The target was a thioredoxin family protein from Domibacillus: MKTVESILEYTAKPKSALYVYTSMCGTCQVAGKMLDVVEAMNTDVPLQRININYYEEIAHRFEIESVPCLLLFEQSVLKKKIYAFQSVPYIYEEIRSL

The starting binder was an antibody Fv: VH: DVQLQESGPSLVKPSQTLSLTCSVTGDSVANDIWSWIRKFPGNRLEYMGFVFNPDYTFYNPSLKSRISITRDTSKNQYYLDLNSVTTEDTATYYCANGLLEYWGQGTLVTVSA VL: DIVLTQSPATLSVTPGNSVSLSCRASQSVGNAVHWYQQKSHESPRLLIKYASTLLSGIPSRFSGSGSGTDFTLSINSVETEDFGMYFCQQSYNDLFTFGGGTKLEIK

Modelled complex:
């Protein structure tokens, strides 16, 4: 995904997850590793990752207050914003139950 | 509709390996994260760890060198192996899913000479 | 390790009265605290997840509140079937920990 338009088109899928991070963010590195584990599972929900520094419109549109942030969408509707990733079991359940 | 049932020996000698099986029905072992928990005499509960797949497990650091949690998707089972047991490992052992909503009935394992 | 301290250790109550059980975490755990009931010879039963969400099939006399470090399980009008052990558990990281429990017993 290279444009705001392509990101918004991606969120129009029946179910999608969008992970929002920035470079030089230690908590983003930890959250990203948790998502690596979840992606290794059978995923019926696609996951994409964006560096928010290149997509200010996305931050404003979805009112993203901090990173790391996981956004869960259902047919373009933002269903959940997750800032506290907690544990691998938590993130796995949030994604698969979308 | 998810059901879990522990099985294995009720008595293990010190220095041996405690090996338990959890049989899962109503869901595939491949589709969730699966946990072991134990309850000591005196009602203290301890989370032991989980398995997700062969390449990812989590173990309580207090057990790290002694514990192994594995699964067999063809049998729809997952397993606990706890090495080098002592009498302090005497407890009721429970299997559960990843967020501890579904629990097995528990099995008492006594470590005694 | 995140330590959960439950108080009181034992709570004696006459059926029909209301009670509150405390769980305090050694650091903030957001809303990631869950409450279990365990009766003699039974497995733990999840009552409340994420501080305040009542599980399906759990009587509405049970409720949970709190966030951060202080959490409360409340039982309005205790019934005889409610006596037993109650545990809190945190899931704020992969190393889940449990409180030491509160025994709810008949006065």
């Amino acid at each position: 995904m290279k444009t705001v338009e392509s990101i918004l088109e991606y969120t129009a899928k029946p179910k999608s997850a969008l992970y929002v991070y920035t470079s030089m963010c230690g908590t983003c590195q930890v959250a990203g590793k948790m998502l690596d584990v979840v992606e290794a599972m059978n995923t019926d929900v696609p996951l994409q990752r964006i560096n928010i520094n290149y997509y200010e419109e996305i931050a404003h549109r979805f009112e993203i207050e901090s990173v790391p942030c996981l956004l869960l969408f259902e047919q373009s509707v933002l269903k959940k914003k997750i800032y506290a990733f907690q544990s691998v079991p938590y993130i796995y359940e949030e994604i698969r139950s979308l | 509709d998810v059901q879990l049932q522990e099985s294995g020996p009720s008595l293990v000698k010190p220095s041996q390996t405690l090996s338990l099986t959890c049989s899962v029905t109503g869901d595939s072992v491949a589709n969730d994260i699966w946990s072991w928990i134990r309850k000591f005499p005196g009602n203290r509960l301890e989370y032991m760890g989980f398995v997700f797949n062969p390449d990812y497990t989590f173990y309580n650091p207090s057990l790290k060198s002694r514990i192994s949690i594995t699964r067999d998707t063809s049998k729809n089972q997952y397993y606990l192996d706890l090495n080098s047991v002592t009498t302090e490992d005497t407890a009721t052992y429970y299997c559960a899913n990843g967020l501890l909503e579904y629990w097995g009935q528990g099995t008492l394992v006594t470590v005694s000479a | 390790d995140i330590v959960l301290t439950q108080s009181p250790a034992t709570l004696s109550v006459t059926p029909g009265n209301s009670v509150s059980l405390s769980c305090r975490a050694s650091q903030s755990v957001g809303n990631a605290v869950h409450w279990y009931q365990q009766k003699s010879h039974e497995s733990p039963r999840l009552l409340i997840k994420y501080a305040s969400t009542l599980l399906s099939g759990i009587p509405s006399r049970f409720s949970g509140s709190g966030s951060g470090t202080d959490f409360t399980l409340s039982i309005n009008s205790v019934e005889t079937e409610d006596f037993g052990m109650y545990f809190c558990q945190q899931s704020y990281n992969d190393l889940f920990t449990f409180g030491g429990g509160t025994k709810l017993e008949i006065k």

Residues are numbered sequentially along each chain, not by an antibody scheme. All structures and binding effects described here were computed, and none was measured.

The site combined a hydrophobic patch of helical target residues, including V37, M41, V88 and P89, with a more polar rim. Heavy-chain F52 and Y56 lay on the V37 side, while heavy-chain I33, F50 and L99 and light-chain F96 surrounded target P89. At the rim, heavy-chain D32 formed a salt bridge with target R96, light-chain Y50 rested against target Y90, and light-chain N31 and D94 hydrogen-bonded to target Q86 and the V88 backbone, respectively.

## Design 1

Heavy-chain F52→L with light-chain F96→Q was predicted to be severely damaging. The original rings, in CDR-H2 and CDR-L3, had covered target V37 and M41 on one side and P89 on the other. The mutant could not be placed reliably on the target. Polar glutamine may have been a poor partner for proline, but neither mutation was tested alone.

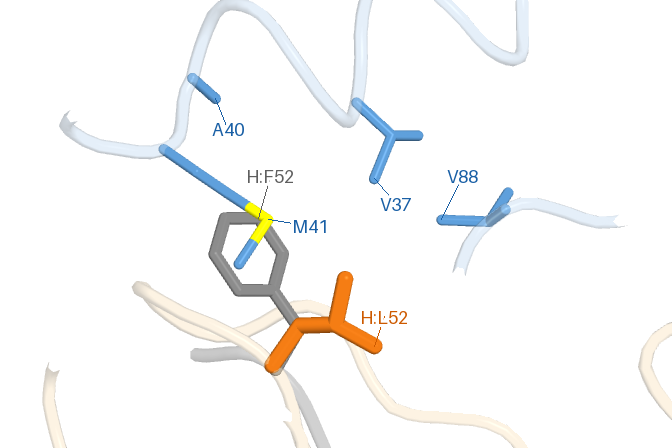
Heavy-chain F52→L, with the old side chain in gray, the new one in orange, and target V37, A40, M41 and V88 in blue. In every panel, a dashed line is a polar contact in that particular model; only those that persist from model to model count as bonds in the text.

## Design 2

Pairing heavy-chain D32→I in CDR-H1 with heavy-chain Y56→W in CDR-H2 was predicted to be highly damaging. Isoleucine could not keep the salt bridge to target R96, and tryptophan needed more room than the tyrosine that had touched target V37 and V88. Without a dependable model of the complex, either explanation remained possible.

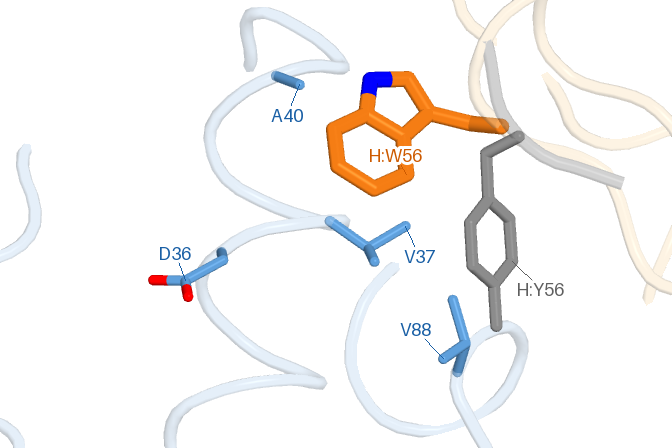
Heavy-chain Y56→W beside target D36, V37, A40 and V88.

## Design 3

Heavy-chain D32→E and light-chain Y50→W, in CDR-L2, were together predicted to be strongly damaging. Both preserved the chemistry, an acid for target R96 and an aromatic ring for target Y90, yet no convincing binding arrangement emerged. Both side chains grew, so geometry may have been the problem. The starting design remained the running best.

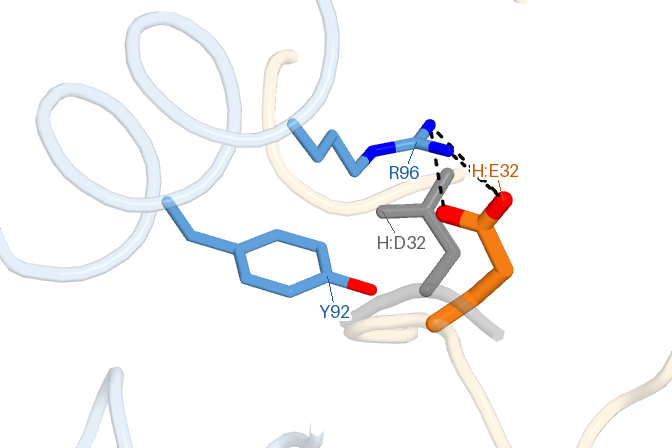
Heavy-chain D32→E with target Y92 and R96.

## Design 4

Light-chain Y92→N, in CDR-L3, was predicted to be highly advantageous and became the running best. The tyrosine had only grazed target Q86 and S87, and the asparagine grazed Q86 alone. The gains appeared elsewhere: heavy-chain F50 reached target V88, and light-chain D94 settled against target S87. Removing a bulky, little-used ring may have let the other residues seat more closely.

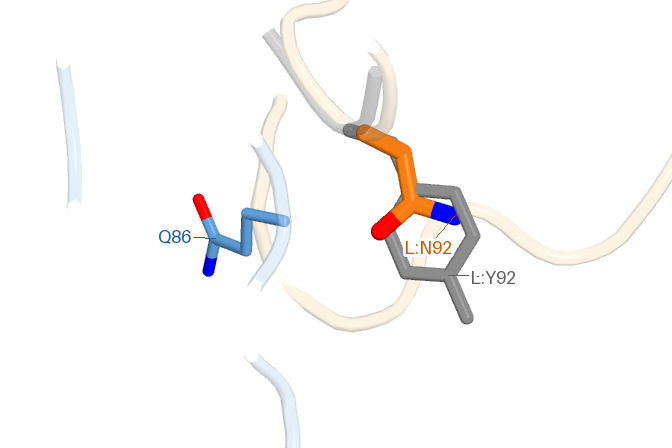
Light-chain Y92→N near target Q86.

## Design 5

In CDR-H2, heavy-chain N53→L was predicted to be tolerated, with essentially no change, and was not kept. Asparagine had brushed target A40, M41 and little else, whereas leucine packed against M41. A hydrophobic side chain suited methionine, but the firmer contact brought no evident benefit.

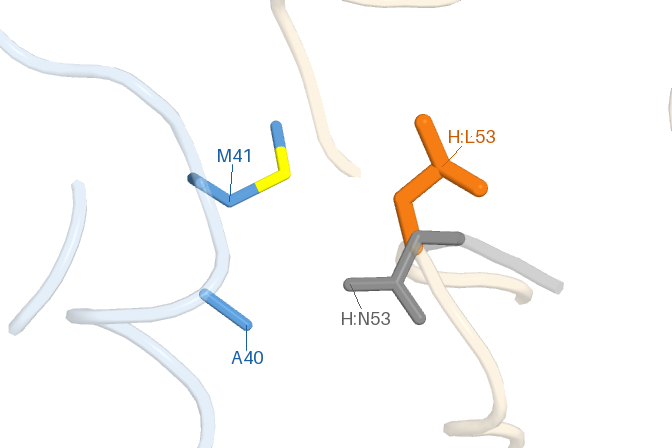
Heavy-chain N53→L beside target A40 and M41.

## Design 6

Heavy-chain Y56→D was predicted to be severely damaging. Aspartate still touched target V37, but heavy-chain F52 lost its contact with target V38. A small charged group was probably a poor cover for valine, since burying a carboxylate strips away water without supplying a polar partner.

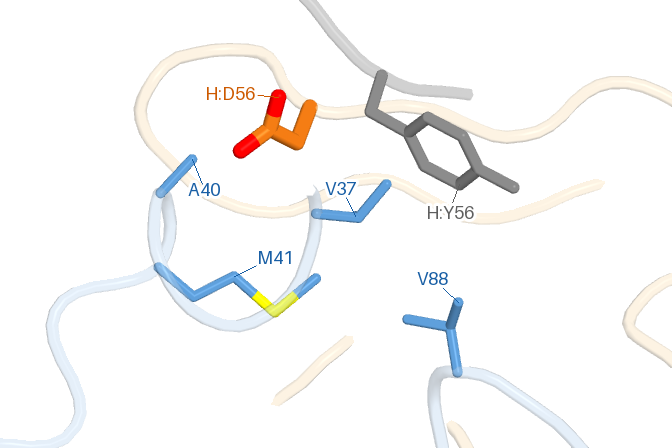
Heavy-chain Y56→D with target V37, A40, M41 and V88.

## Design 7

This design combined heavy-chain D32→N with heavy-chain L100→G in CDR-H3, and was predicted to be strongly damaging. The salt bridge to target R96 vanished, and the asparagine found no lasting partner. Heavy-chain N31 also lost its backbone hydrogen bonds to target Y92 and R96, and heavy-chain I33 left that tyrosine. Neither residue at heavy-chain position 100 consistently touched the target, so any effect of glycine was probably indirect, perhaps through a looser loop.

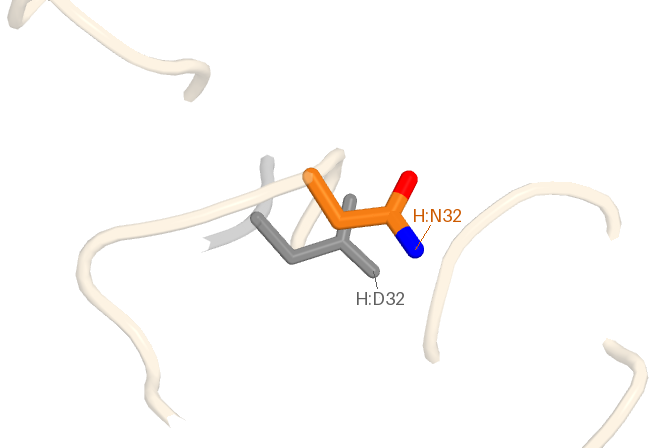
Heavy-chain D32→N, with the old binder laid onto the new pose and no target residue close enough to draw.

## Design 8

The CDR-H2 mutations heavy-chain F50→K and F52→L were jointly predicted to be very damaging. In the running best, the first ring had covered target V88 and P89, and the second target V37, V38, M41, V88 and Y92. The mutant's placement was uncertain. Pushing a charged lysine into this hydrophobic patch was a plausible cause, although the leucine could have contributed.

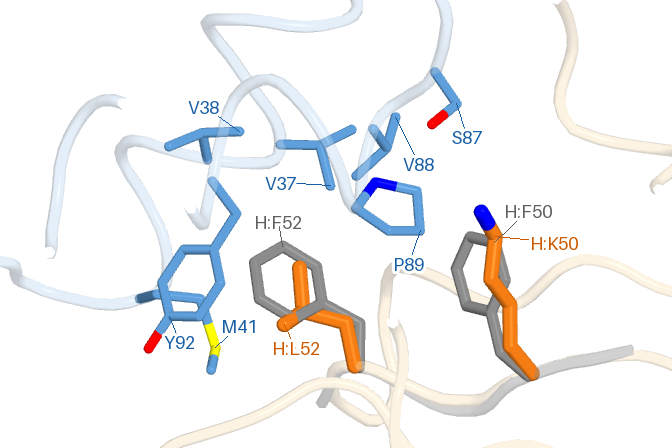
Heavy-chain F50→K and F52→L laid onto the earlier design's pose, with target residues including V37, M41, V88 and P89.

## Design 9

Heavy-chain D32→N with heavy-chain F52→S was predicted to be advantageous, and both mutations entered the running best. The asparagine replaced the salt bridge with a hydrogen bond to target R96, and its backbone bonded to target Y92. Serine kept only target M41 among the ring's partners, but heavy-chain I33 gained M41 and heavy-chain P54 gained target A40. Heavy-chain N31 lost its backbone bond to target R96.

The smaller residue may have let the loops resettle. The same asparagine had found no steady partner in design 7, so its contacts depended on the surrounding sequence.

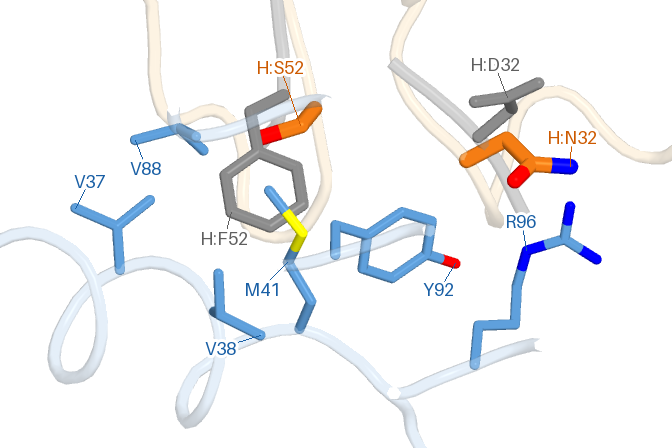
Heavy-chain F52→S and D32→N with target V37, V38, M41, V88, Y92 and R96.

## Design 10

In CDR-H1, heavy-chain N32→F and I33→L were predicted to be damaging as a pair. Phenylalanine lay against target Y92, E93 and R96, but the asparagine's hydrogen bonds were gone. Leucine retained target M41, P89 and Y92 while losing V88. The new packing apparently did not make up for the lost polar bonds, the altered branching, or both.

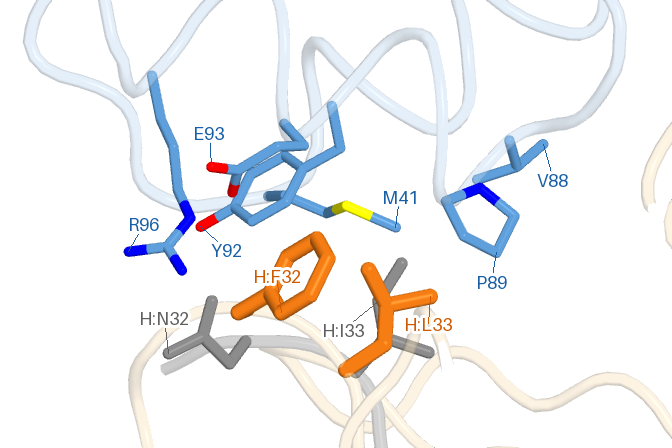
Heavy-chain N32→F and I33→L against target M41, V88, P89, Y92, E93 and R96.

## Design 11

Light-chain D94→G was predicted to be severely damaging. The aspartate had both leaned on target V88 and hydrogen-bonded to its backbone, and the glycine mutant gave no trustworthy complex. This single mutation suggested that the side chain anchored CDR-L3, though added loop flexibility could also have mattered.

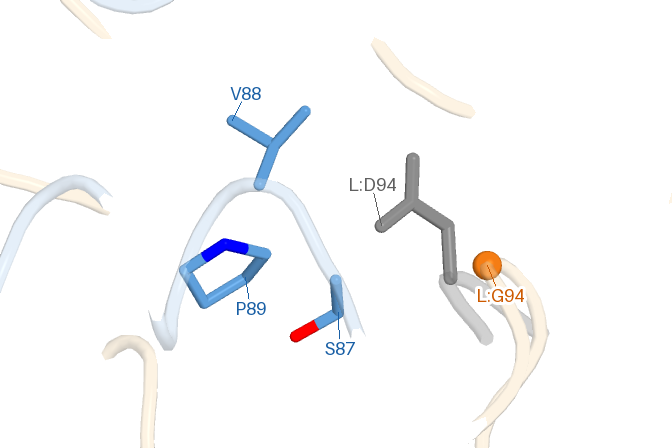
Light-chain D94→G beside target S87, V88 and P89.

## Design 12

Heavy-chain N31→F together with heavy-chain I33→W was predicted to be highly damaging. The asparagine had only skimmed target Y92, whereas the isoleucine had nestled among target M41, V88, P89 and Y92. Tryptophan may have overfilled that space, but the mutant's position was too uncertain to tell.

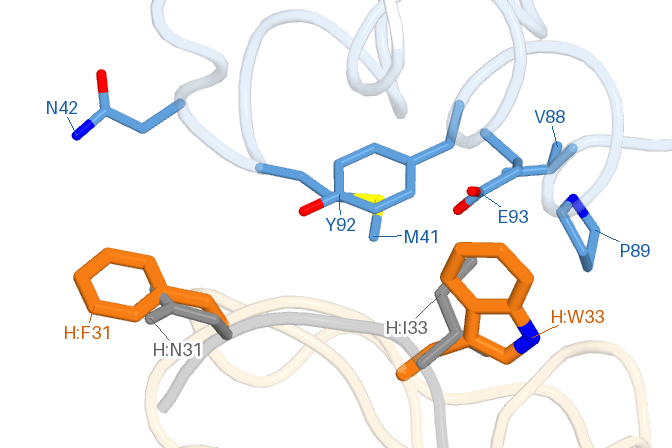
Heavy-chain N31→F and I33→W with target M41, N42, V88, P89, Y92 and E93.

## Design 13

The CDR-H3 mutation heavy-chain G98→L was predicted to be strongly damaging. Glycine had made only slight contact with target P89, and no reliable complex was obtained with leucine. There may have been no room for a side chain, or the loop may have needed backbone angles that favor glycine.

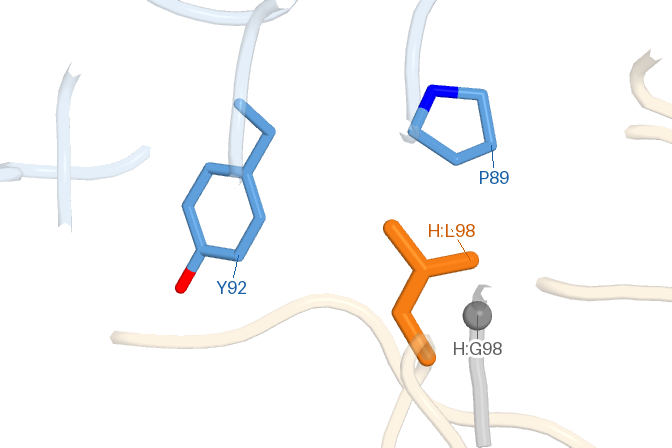
Heavy-chain G98→L near target P89 and Y92.

## Design 14

Light-chain D94→W was predicted to be very damaging. Tryptophan spread over target M41, V88, P89 and Y92, but the bond to the V88 backbone disappeared and the binder shifted. Heavy-chain I33 and S52 found new hydrogen bonds, while heavy-chain I33 and F50 lost target P89 and heavy-chain N32 lost its bond to target R96. Broader contact at one position apparently came at the expense of the overall fit.

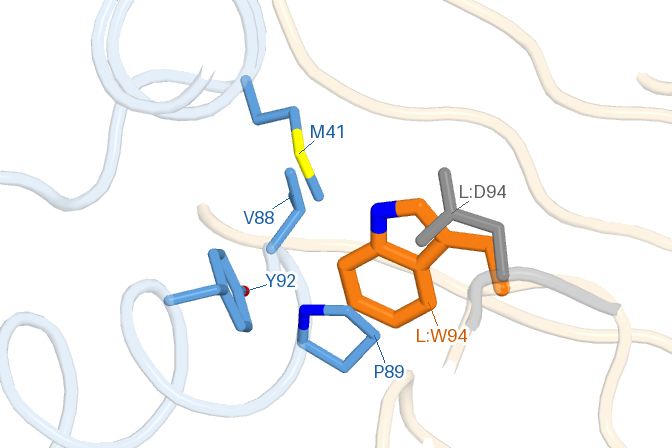
Light-chain D94→W, with the old binder laid onto the new pose, beside target M41, V88, P89 and Y92.

## Design 15

Combining heavy-chain N53→S with light-chain S91→G, in CDR-L3, was predicted to be advantageous, and both were carried forward. Both positions stayed peripheral, the serine just reaching target M41 and the glycine target Q86 and S87. Heavy-chain N32 gained packing against target Y92 and lost its hydrogen bond to target R96. These contacts did not clearly explain the gain, and neither mutation could be credited alone.

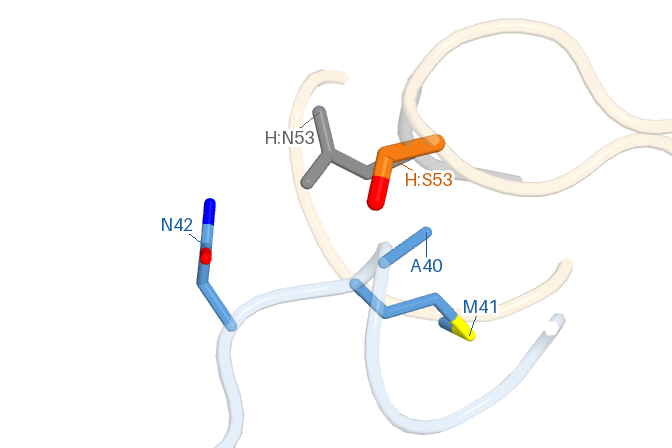
Heavy-chain N53→S beside target A40, M41 and N42.

## Design 16

Heavy-chain P54→E, in CDR-H2, was predicted to be damaging. Glutamate kept proline's contact with target A40, and heavy-chain L99 even gained target Y90, so the contacts did not account for the result. Lost loop rigidity or a charge beside alanine might have been responsible.

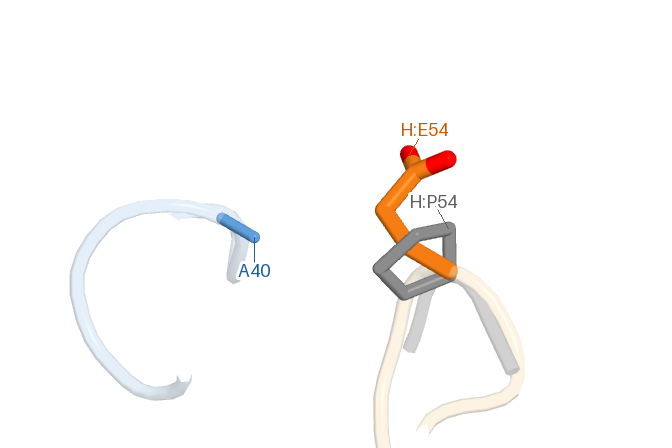
Heavy-chain P54→E against target A40.

## Design 17

Light-chain Y50→F was predicted to be tolerated, with a neutral effect, and the running best kept its tyrosine. Either ring rested against target Y90, which suggested that the hydroxyl contributed little.

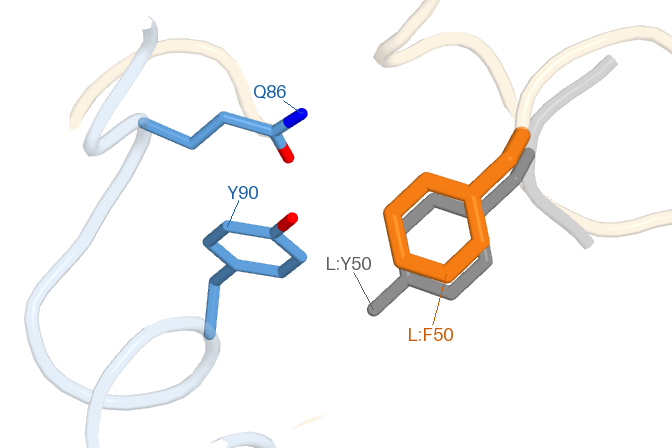
Light-chain Y50→F with target Q86 and Y90.

## Design 18

Light-chain G91→D and D94→N were together predicted to be damaging. The new aspartate remained on the fringe of target Q86 and S87. The asparagine preserved both the packing and the backbone bond at target V88 but lost target S87, and light-chain N31 no longer bonded to target Q86. Moving the charge along CDR-L3 may have disturbed this polar edge, through either mutation.

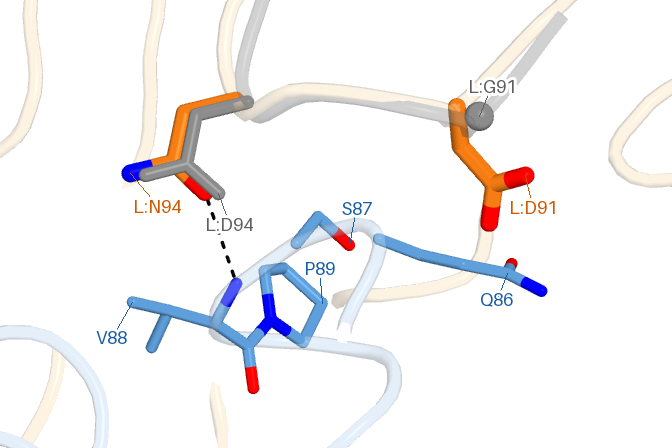
Light-chain G91→D and D94→N beside target Q86, S87, V88 and P89.

## The overall best and what the target favored

Design 15 was the overall best: VH: DVQLQESGPSLVKPSQTLSLTCSVTGDSVANNIWSWIRKFPGNRLEYMGFVSSPDYTFYNPSLKSRISITRDTSKNQYYLDLNSVTTEDTATYYCANGLLEYWGQGTLVTVSA VL: DIVLTQSPATLSVTPGNSVSLSCRASQSVGNAVHWYQQKSHESPRLLIKYASTLLSGIPSRFSGSGSGTDFTLSINSVETEDFGMYFCQQGNNDLFTFGGGTKLEIK

It carried heavy-chain D32→N, F52→S and N53→S, plus light-chain S91→G and Y92→N. It was predicted to bind far better than the start, with a confidently modelled interface.

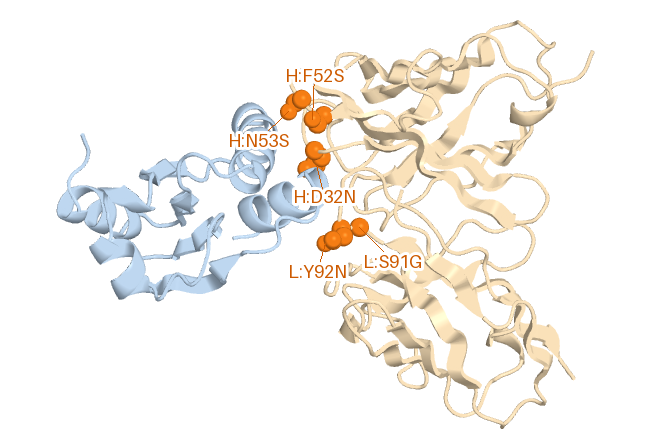
The whole final complex, with the target in pale blue, the binder in pale orange and the side chains that differ from the start as orange spheres.

The predictions favored a hydrophobic center around target V88 and P89, supplied by heavy-chain I33, F50 and L99 and light-chain F96. On its flanks they favored tyrosine at heavy-chain 56 for target V37, proline at heavy-chain 54 for target A40, and tyrosine or phenylalanine at light-chain 50 for target Y90.

At the rim, the preferred arrangement had light-chain D94 bonding to the target V88 backbone, light-chain N31 and the N93 backbone bonding to target Q86, and heavy-chain N32, introduced alongside S52, bonding to target Y92. Compact residues were favored nearby: serines at heavy-chain 52 and 53 and glycine at light-chain 91, each gained as part of a pair, along with glycine at heavy-chain 98 and asparagine at light-chain 92.

The predictions argued against placing charges on the hydrophobic patch, replacing light-chain D94, and adding bulk at heavy-chain 98 or, less certainly, heavy-chain 33.